# Designing a minibinder for a Corallococcus H-type lectin domain

The target is an H-type lectin domain-containing protein from Corallococcus.

Target sequence: MADVNPNEIRSSKDVPNIPVGESNRIVEAGGLTIRMGTIYAGGVTAANSPRVIPVRFGKRFASPPAVHLAVVSFDISGSSHRLGMSVMEVYDDSCVIHVSTWADTVIHGVWANWMAIGG

Starting binder sequence: REKIVISVSAENPDPRDLLLAQSVATIGAALQGFSREQLEIIKDFLEEYFERILRSSGSRLRFRISVERD

Predicted starting complex, target first:
């Protein structure tokens, strides 16, 4: 993982030299492929303005892979920390990530790692 | 037939811990159709990967991953 303070990243150009949606770690063994990378959801996400972020795996799997998403850091204001983040449609070579919130919460940024596992 | 089982726990989790816990706990359900050999490879990788993520985010989460017979 690059030496970046997640609390200081506010836009895609502030993200380290790991391209959004590309893998920076690959496992090829036993008929498995594991790829991973980082995403950043900048800009403002509020109750009525969710974000949709495409991710490309950098490889076409034989069938849609298992996708794991792990939040690294977030910048949230409001009376409570309300973060919705999920993997939506998963394709052989890509997926879509949904970022949402509700009530008075505002998300100013979310950094997350993704990982795709398949063959 | 084998499957991956992941147990996750935390004392007084913050919102980030809760999202990480859900992410960790749900990956096992998506890992269908793999042989035992493949699941052992996936388990070893997931252990290293999750330990790295949790450590770098300062999380209080604990997890245990096993390959179990169905």
């Amino acid at each position: 993982m690059a030496d970046v303070n997640p609390n200081e990243i506010r836009s895609s150009k502030d993200v380290p030299n790991i391209p959004v949606g590309e893998s920076n770690r690959i496992v090829e063994a036993g008929g498995l492929t594991i790829r991973m990378g980082t995403i950043y959801a900048g800009g403002v996400t509020a109750a009525n303005s969710p974000r949709v972020i495409p991710v490309r795996f950098g490889k076409r799997f034989a069938s849609p892979p298992a996708v794991h998403l792990a939040v690294v850091s977030f910048d949230i204001s409001g009376s409570s920390h309300r973060l919705g983040m999920s993997v939506m449609e998963v394709y052989d070579d890509s997926c879509v990530i949904h970022v949402s919130t509700w009530a008075d919460t505002v998300i100013h940024g979310v950094w997350a790692n993704w990982m795709a596992i398949g063959g | 037939r084998e499957k991956i089982v992941i147990s996750v726990s935390a004392e007084n989790p913050d919102p980030r811990d809760l999202l990480l816990a859900q992410s960790v706990a749900t990956i096992g359900a998506a890992l269908q159709g793999f042989s035992r050999e493949q699941l052992e490879i996936i388990k070893d990788f997931l252990e290293e990967y999750f330990e790295r993520i949790l450590r770098s985010s300062g999380s209080r989460l604990r997890f245990r991953i096993s390959v179990e017979r169905d």

Every structure and every effect on binding described here is computed, not measured.

## The two binder helices

Q: What does R52I do in binder helix 2?

A: It is predicted to be tolerated, with no real gain, and is not kept. The model cannot place the binder reliably with either side chain, so no contacts explain the result.

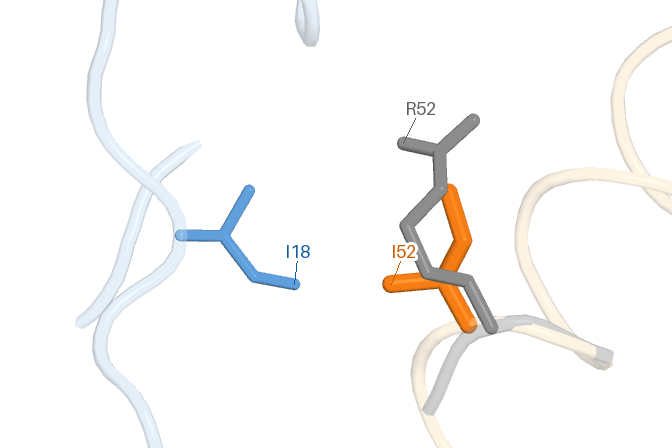
R52I near target I18, with the old binder laid onto the new pose, the old side chain in gray, the new one in orange and the target in blue. Dashes in these pictures mark polar contacts in a single prediction; the text counts only contacts that most of the models share.

Q: What happens when R16L and A30I enter helix 1 together?

A: The pair is predicted to boost binding, and this candidate becomes the best design so far. A binder with no settled position now has one: its L16 rests against target V71, V72 and F74, and its I30 against target A66 and H68. Both branched nonpolar side chains plausibly suit these largely hydrophobic strands, but neither mutation can be credited alone.

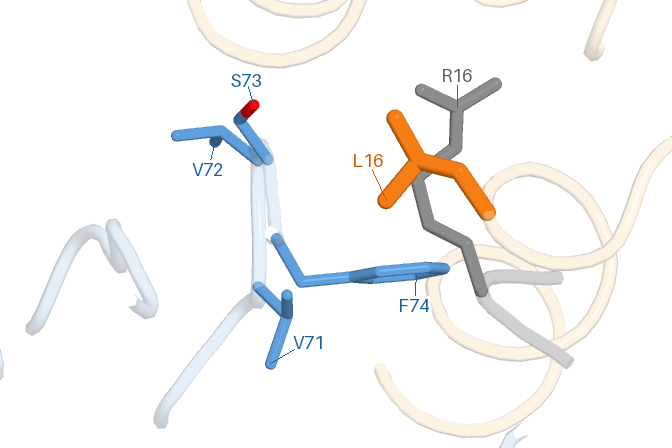
R16L beside target V71, V72, S73 and F74.

## Helix 2 and the target strands around L32

Q: How does F45I, in the middle of helix 2, fare?

A: Predicted binding is about the same, and F45 stays. Its ring spans target R25, V27, I34, M36 and M115, whereas isoleucine reaches only V27 and I34. Binder Q38 also stops leaning on target L32. The contacts do not explain why these losses cost so little.

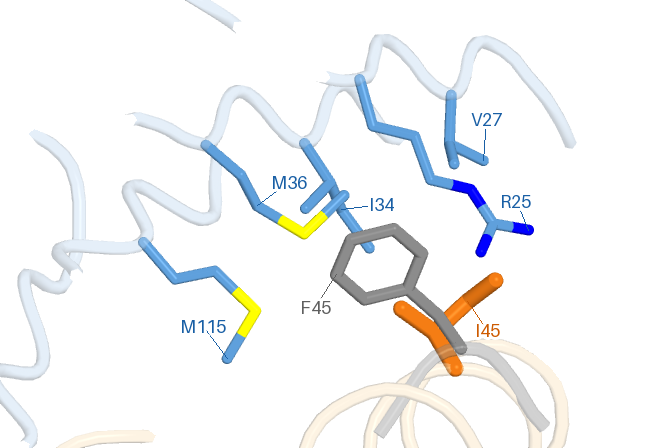
F45I with target R25, V27, I34, M36 and M115.

Q: And Q38R, near the start of that helix?

A: This candidate is less likely to bind, by the model, and is set aside. Binder Q38 hydrogen-bonds to the backbone of target G30 and lies against L32; with arginine, the binder's placement becomes uncertain. A longer, charged side chain may be unable to reproduce glutamine's fit at this target loop.

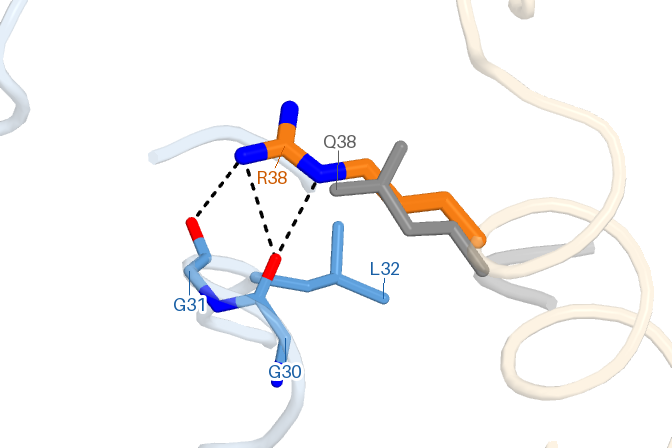
Q38R next to target G30, G31 and L32.

Q: What comes of F45L?

A: It is predicted to diminish binding and is dropped. Binder F45 covers the target patch around V27, I34, M36 and M115, but with leucine no dependable complex emerges. Losing the broad ring may matter, though that does not explain why the similarly sized isoleucine is tolerated in the same design.

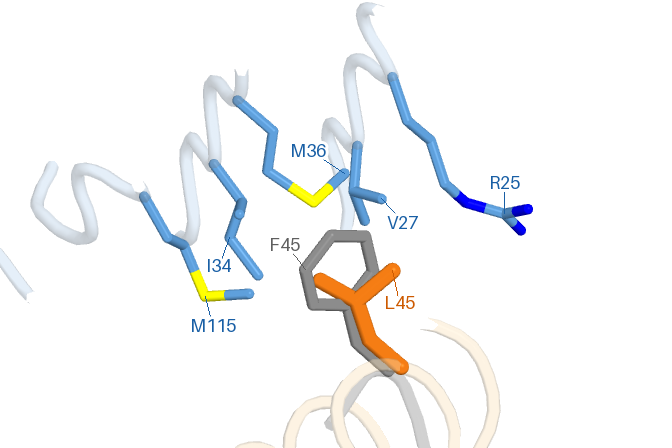
F45L facing target R25, V27, I34, M36 and M115.

Q: What about a larger ring there, with F45W?

A: The candidate is predicted to bind more weakly, so F45 remains. The defined contacts of phenylalanine again give way to an uncertain placement. Being aromatic appears insufficient, and tryptophan may be too bulky for the site.

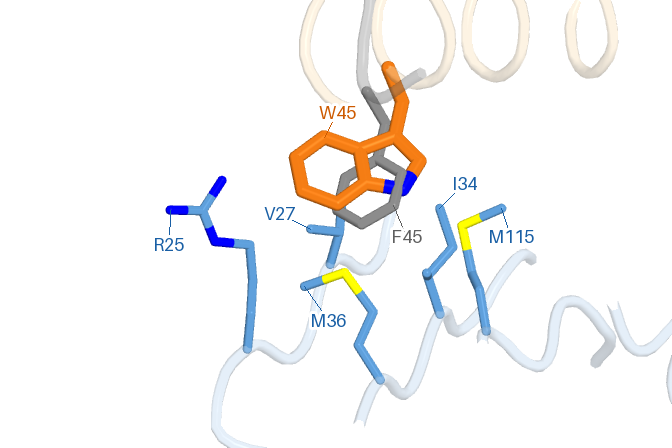
F45W among target R25, V27, I34, M36 and M115.

## Along helix 2, between target V72 and G30

Q: How does S57A affect the far end of helix 2?

A: It is predicted to be advantageous and is carried forward. Serine only grazes target V72, while alanine settles against it, probably because a methyl group suits valine better than a hydroxyl does. Elsewhere, binder I30 gains contact with target V67, and binder E48 loses its salt bridge to target R25.

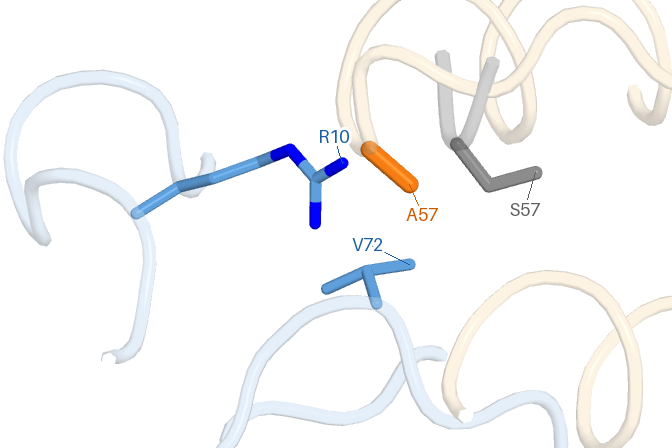
S57A with target R10 and V72.

Q: What does the acidic substitution Q38E do?

A: It is predicted to be damaging and is not kept. The hydrogen bond to target G30 disappears, and glutamate merely brushes G30 and L32. Glutamate matches glutamine in size but lacks its hydrogen-bond donor. Together with Q38R, this suggests that the site prefers a neutral amide.

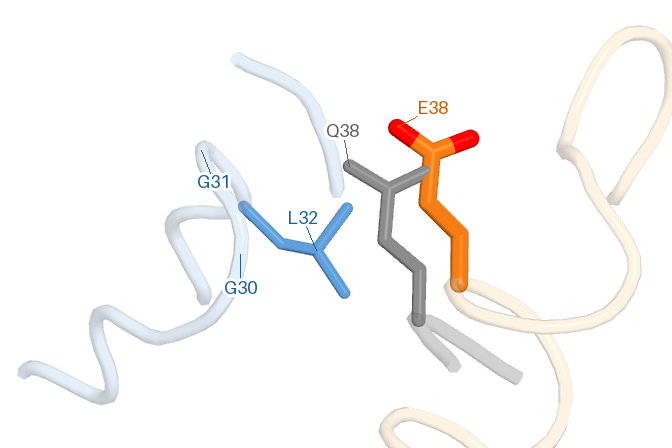
Q38E beside target G30, G31 and L32.

Q: What follows from S56Q?

A: This candidate is predicted to bind more tightly and becomes the best design so far. Serine has no lasting partner on the target, whereas the longer glutamine hydrogen-bonds to target N113, a likely source of the gain. The salt bridge from binder E48 to target R25 also returns, while binder I30 loses target V67.

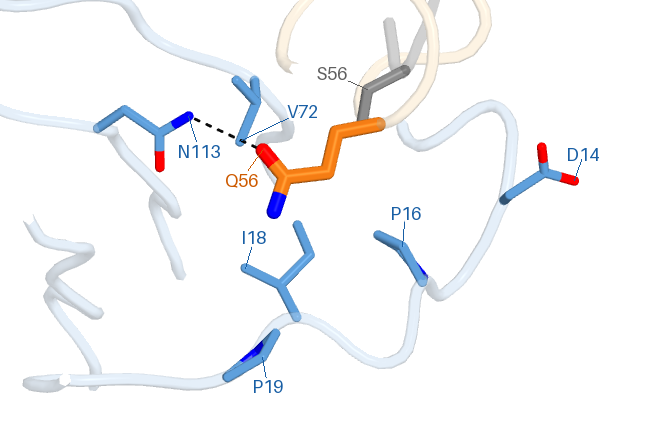
S56Q with nearby target residues, including I18, V72 and N113.

Q: With A57 and Q56 in the binder, how does F45I fare?

A: Here it is predicted to diminish binding, and F45 is retained. Isoleucine holds target V27 and I34 but gives up M36 and M115. New contacts from binder L19, Y49 and I53 to target V71, N113 and V72, respectively, apparently do not compensate. A mutation tolerated in one design can thus be costly in a close relative.

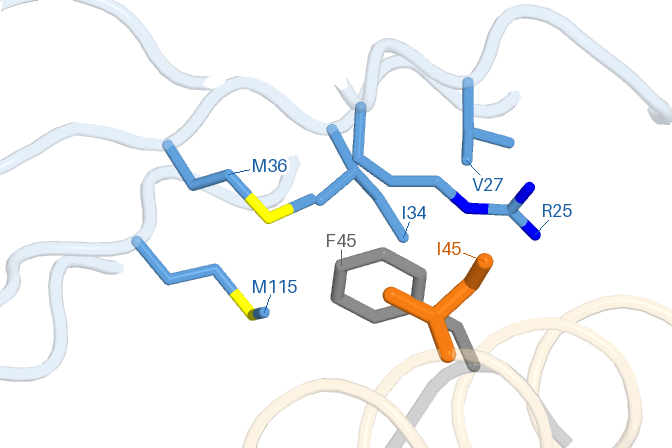
F45I against target R25, V27, I34, M36 and M115.

Q: What is the effect of A57M?

A: The candidate is far less likely to bind, by the model, and is discarded. Methionine meets target V72 as alanine does, but binder Q56 loses its hydrogen bond to target N113, and binder E48 its salt bridge to target R25. The extra bulk may shift the helix away from these partners.

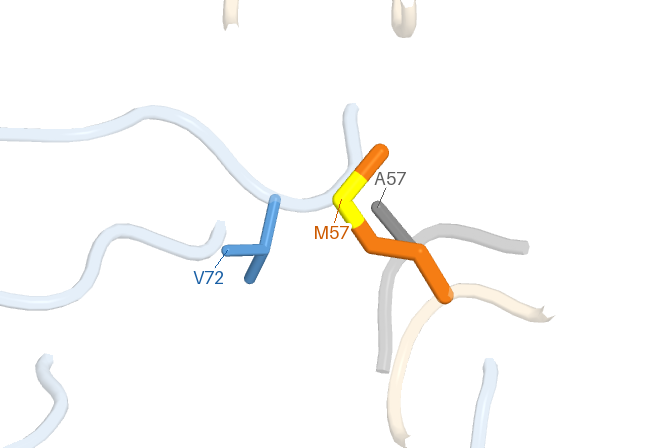
A57M next to target V72.

## Both helices and the central target strands

Q: What does L18R do in helix 1?

A: It is predicted to boost binding and joins the best design so far. Neither leucine nor arginine touches the target consistently here, so contacts do not account for the gain. A charged side chain may simply suit a position outside the interface.

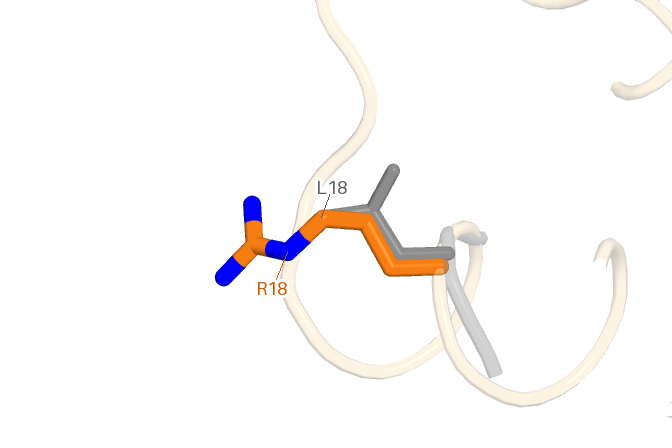
L18R, with no target residue close enough to be drawn.

Q: How does the design respond to L46P in helix 2?

A: The mutation is predicted to be severely damaging and is rejected. Binder L46 sits against target M115, a contact proline does not maintain. Binder L31, Q38 and I41 also lose their links to target I117, G30 and L32, respectively. New interactions appear, from binder T26 and Y49 to target H68 and from binder E48 to target R25. Proline lacks the backbone hydrogen that helices rely on, so this reshuffling may reflect a distorted helix.

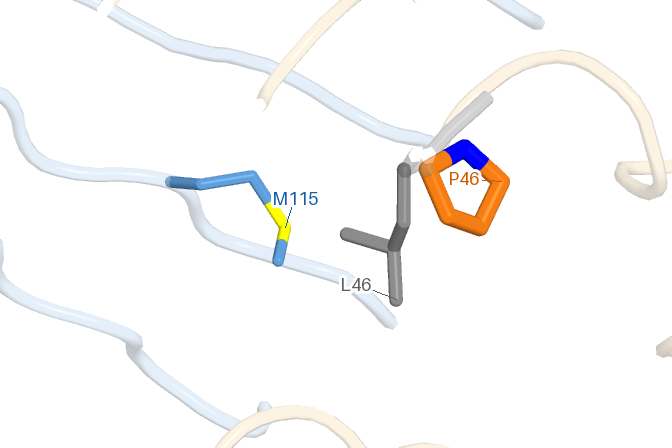
L46P near target M115.

Q: And L20F, in helix 1?

A: This candidate is predicted to bind much more weakly, so L20 stays. Leucine only skims target A70 and V71, yet with phenylalanine the model finds no convincing arrangement of the complex. The ring might crowd the interface or disturb the binder's own fold.

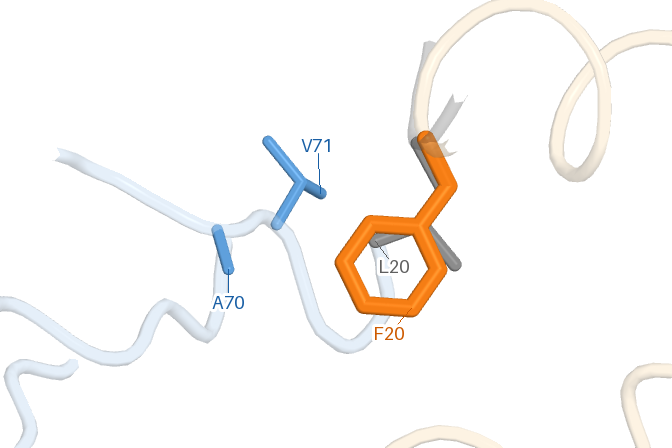
L20F beside target A70 and V71.

Q: What does I53L change in helix 2?

A: It is predicted to be tolerated, without clear benefit, and is not adopted. Isoleucine touches target N113; leucine also reaches A70 and V72, and binder Q56 picks up target V72 as well. Additional contacts do not necessarily mean tighter predicted binding.

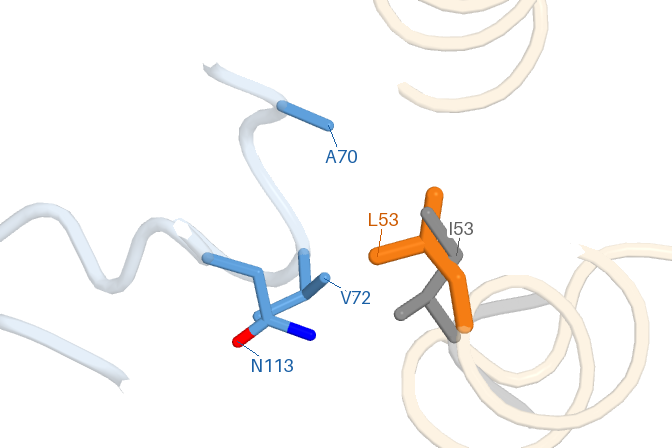
I53L with target A70, V72 and N113.

## The end of helix 1 and the adjoining loop

Q: What happens with I30N?

A: It is predicted to diminish binding sharply and is dropped. In the best design so far, binder I30 nestles against target A66, V67 and H68, whereas asparagine scarcely reaches A66 and V67. Binder S23 also loses its hydrogen bond to the backbone of target L69 and its contact with A70, and binder F50 leaves target H68. A nonpolar residue here seems to help seat the binder along this strand.

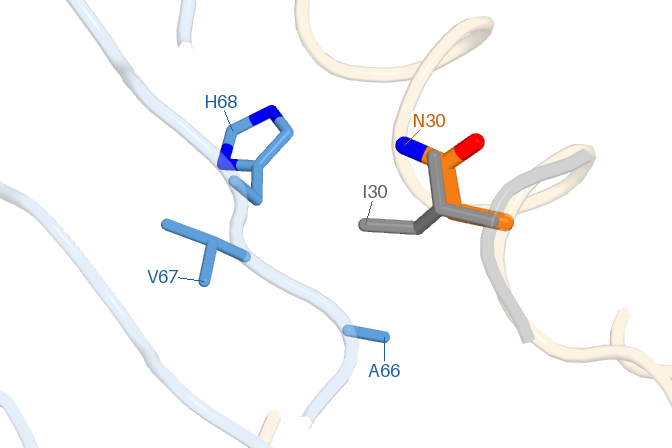
I30N facing target A66, V67 and H68.

Q: How does L31Q, in the binder's loop, turn out?

A: By the model, the candidate is much less likely to bind, and L31 is kept. Leucine presses against target I117, while glutamine finds no stable partner. Losing this hydrophobic pairing probably outweighs a new contact between binder L20 and target A70.

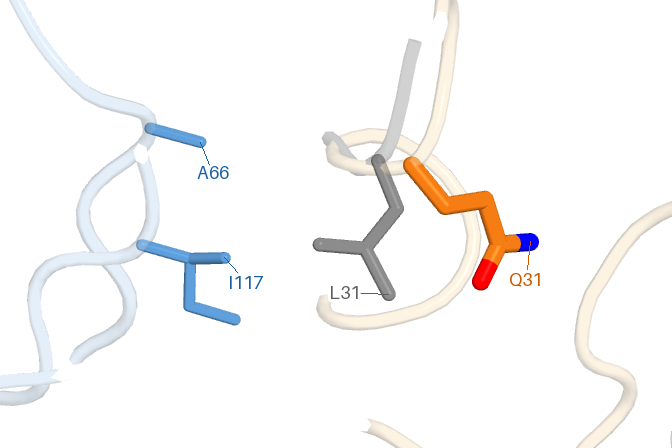
L31Q near target A66 and I117.

## The whole interface

The best design overall carries R16L, L18R, A30I, S56Q and S57A. It is predicted to bind far more tightly than the starting binder, with a confidently modelled interface.

Final binder sequence: REKIVISVSAENPDPLDRLLAQSVATIGAILQGFSREQLEIIKDFLEEYFERILRQAGSRLRFRISVERD

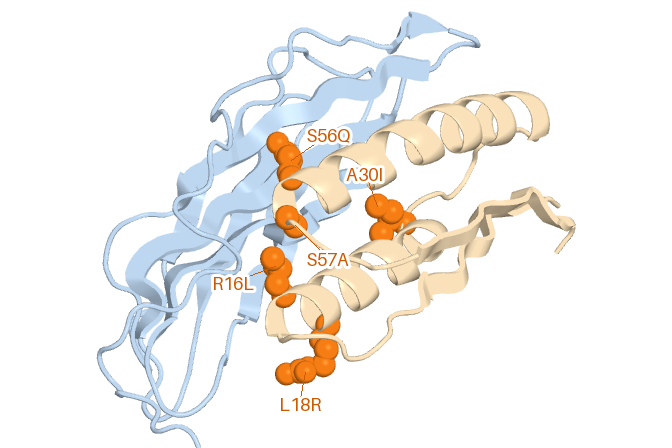
The final complex, with the target in pale blue, the binder in pale orange and side chains that differ from the start as orange spheres.

The predictions favor a binder that covers the target's strands with well-fitted nonpolar side chains. Binder L16 meets target V71, V72 and F74, binder I30 meets A66 to H68, and binder L31 meets I117. On helix 2, they favor phenylalanine at 45 over target V27, I34, M36 and M115, leucine at 46 against M115, and a small alanine at 57 against V72.

Polar side chains fit where they reach a partner: binder Q38 at the backbone of target G30, binder S23 at the backbone of L69, and binder Q56 at N113. Outside the interface, arginine is favored over leucine at binder position 18.

The predictions argue against polar replacements at binder positions 30 and 31, either charge at 38, proline at 46, added bulk at 20 or 57, and exchanging F45 for a larger ring or a smaller aliphatic side chain.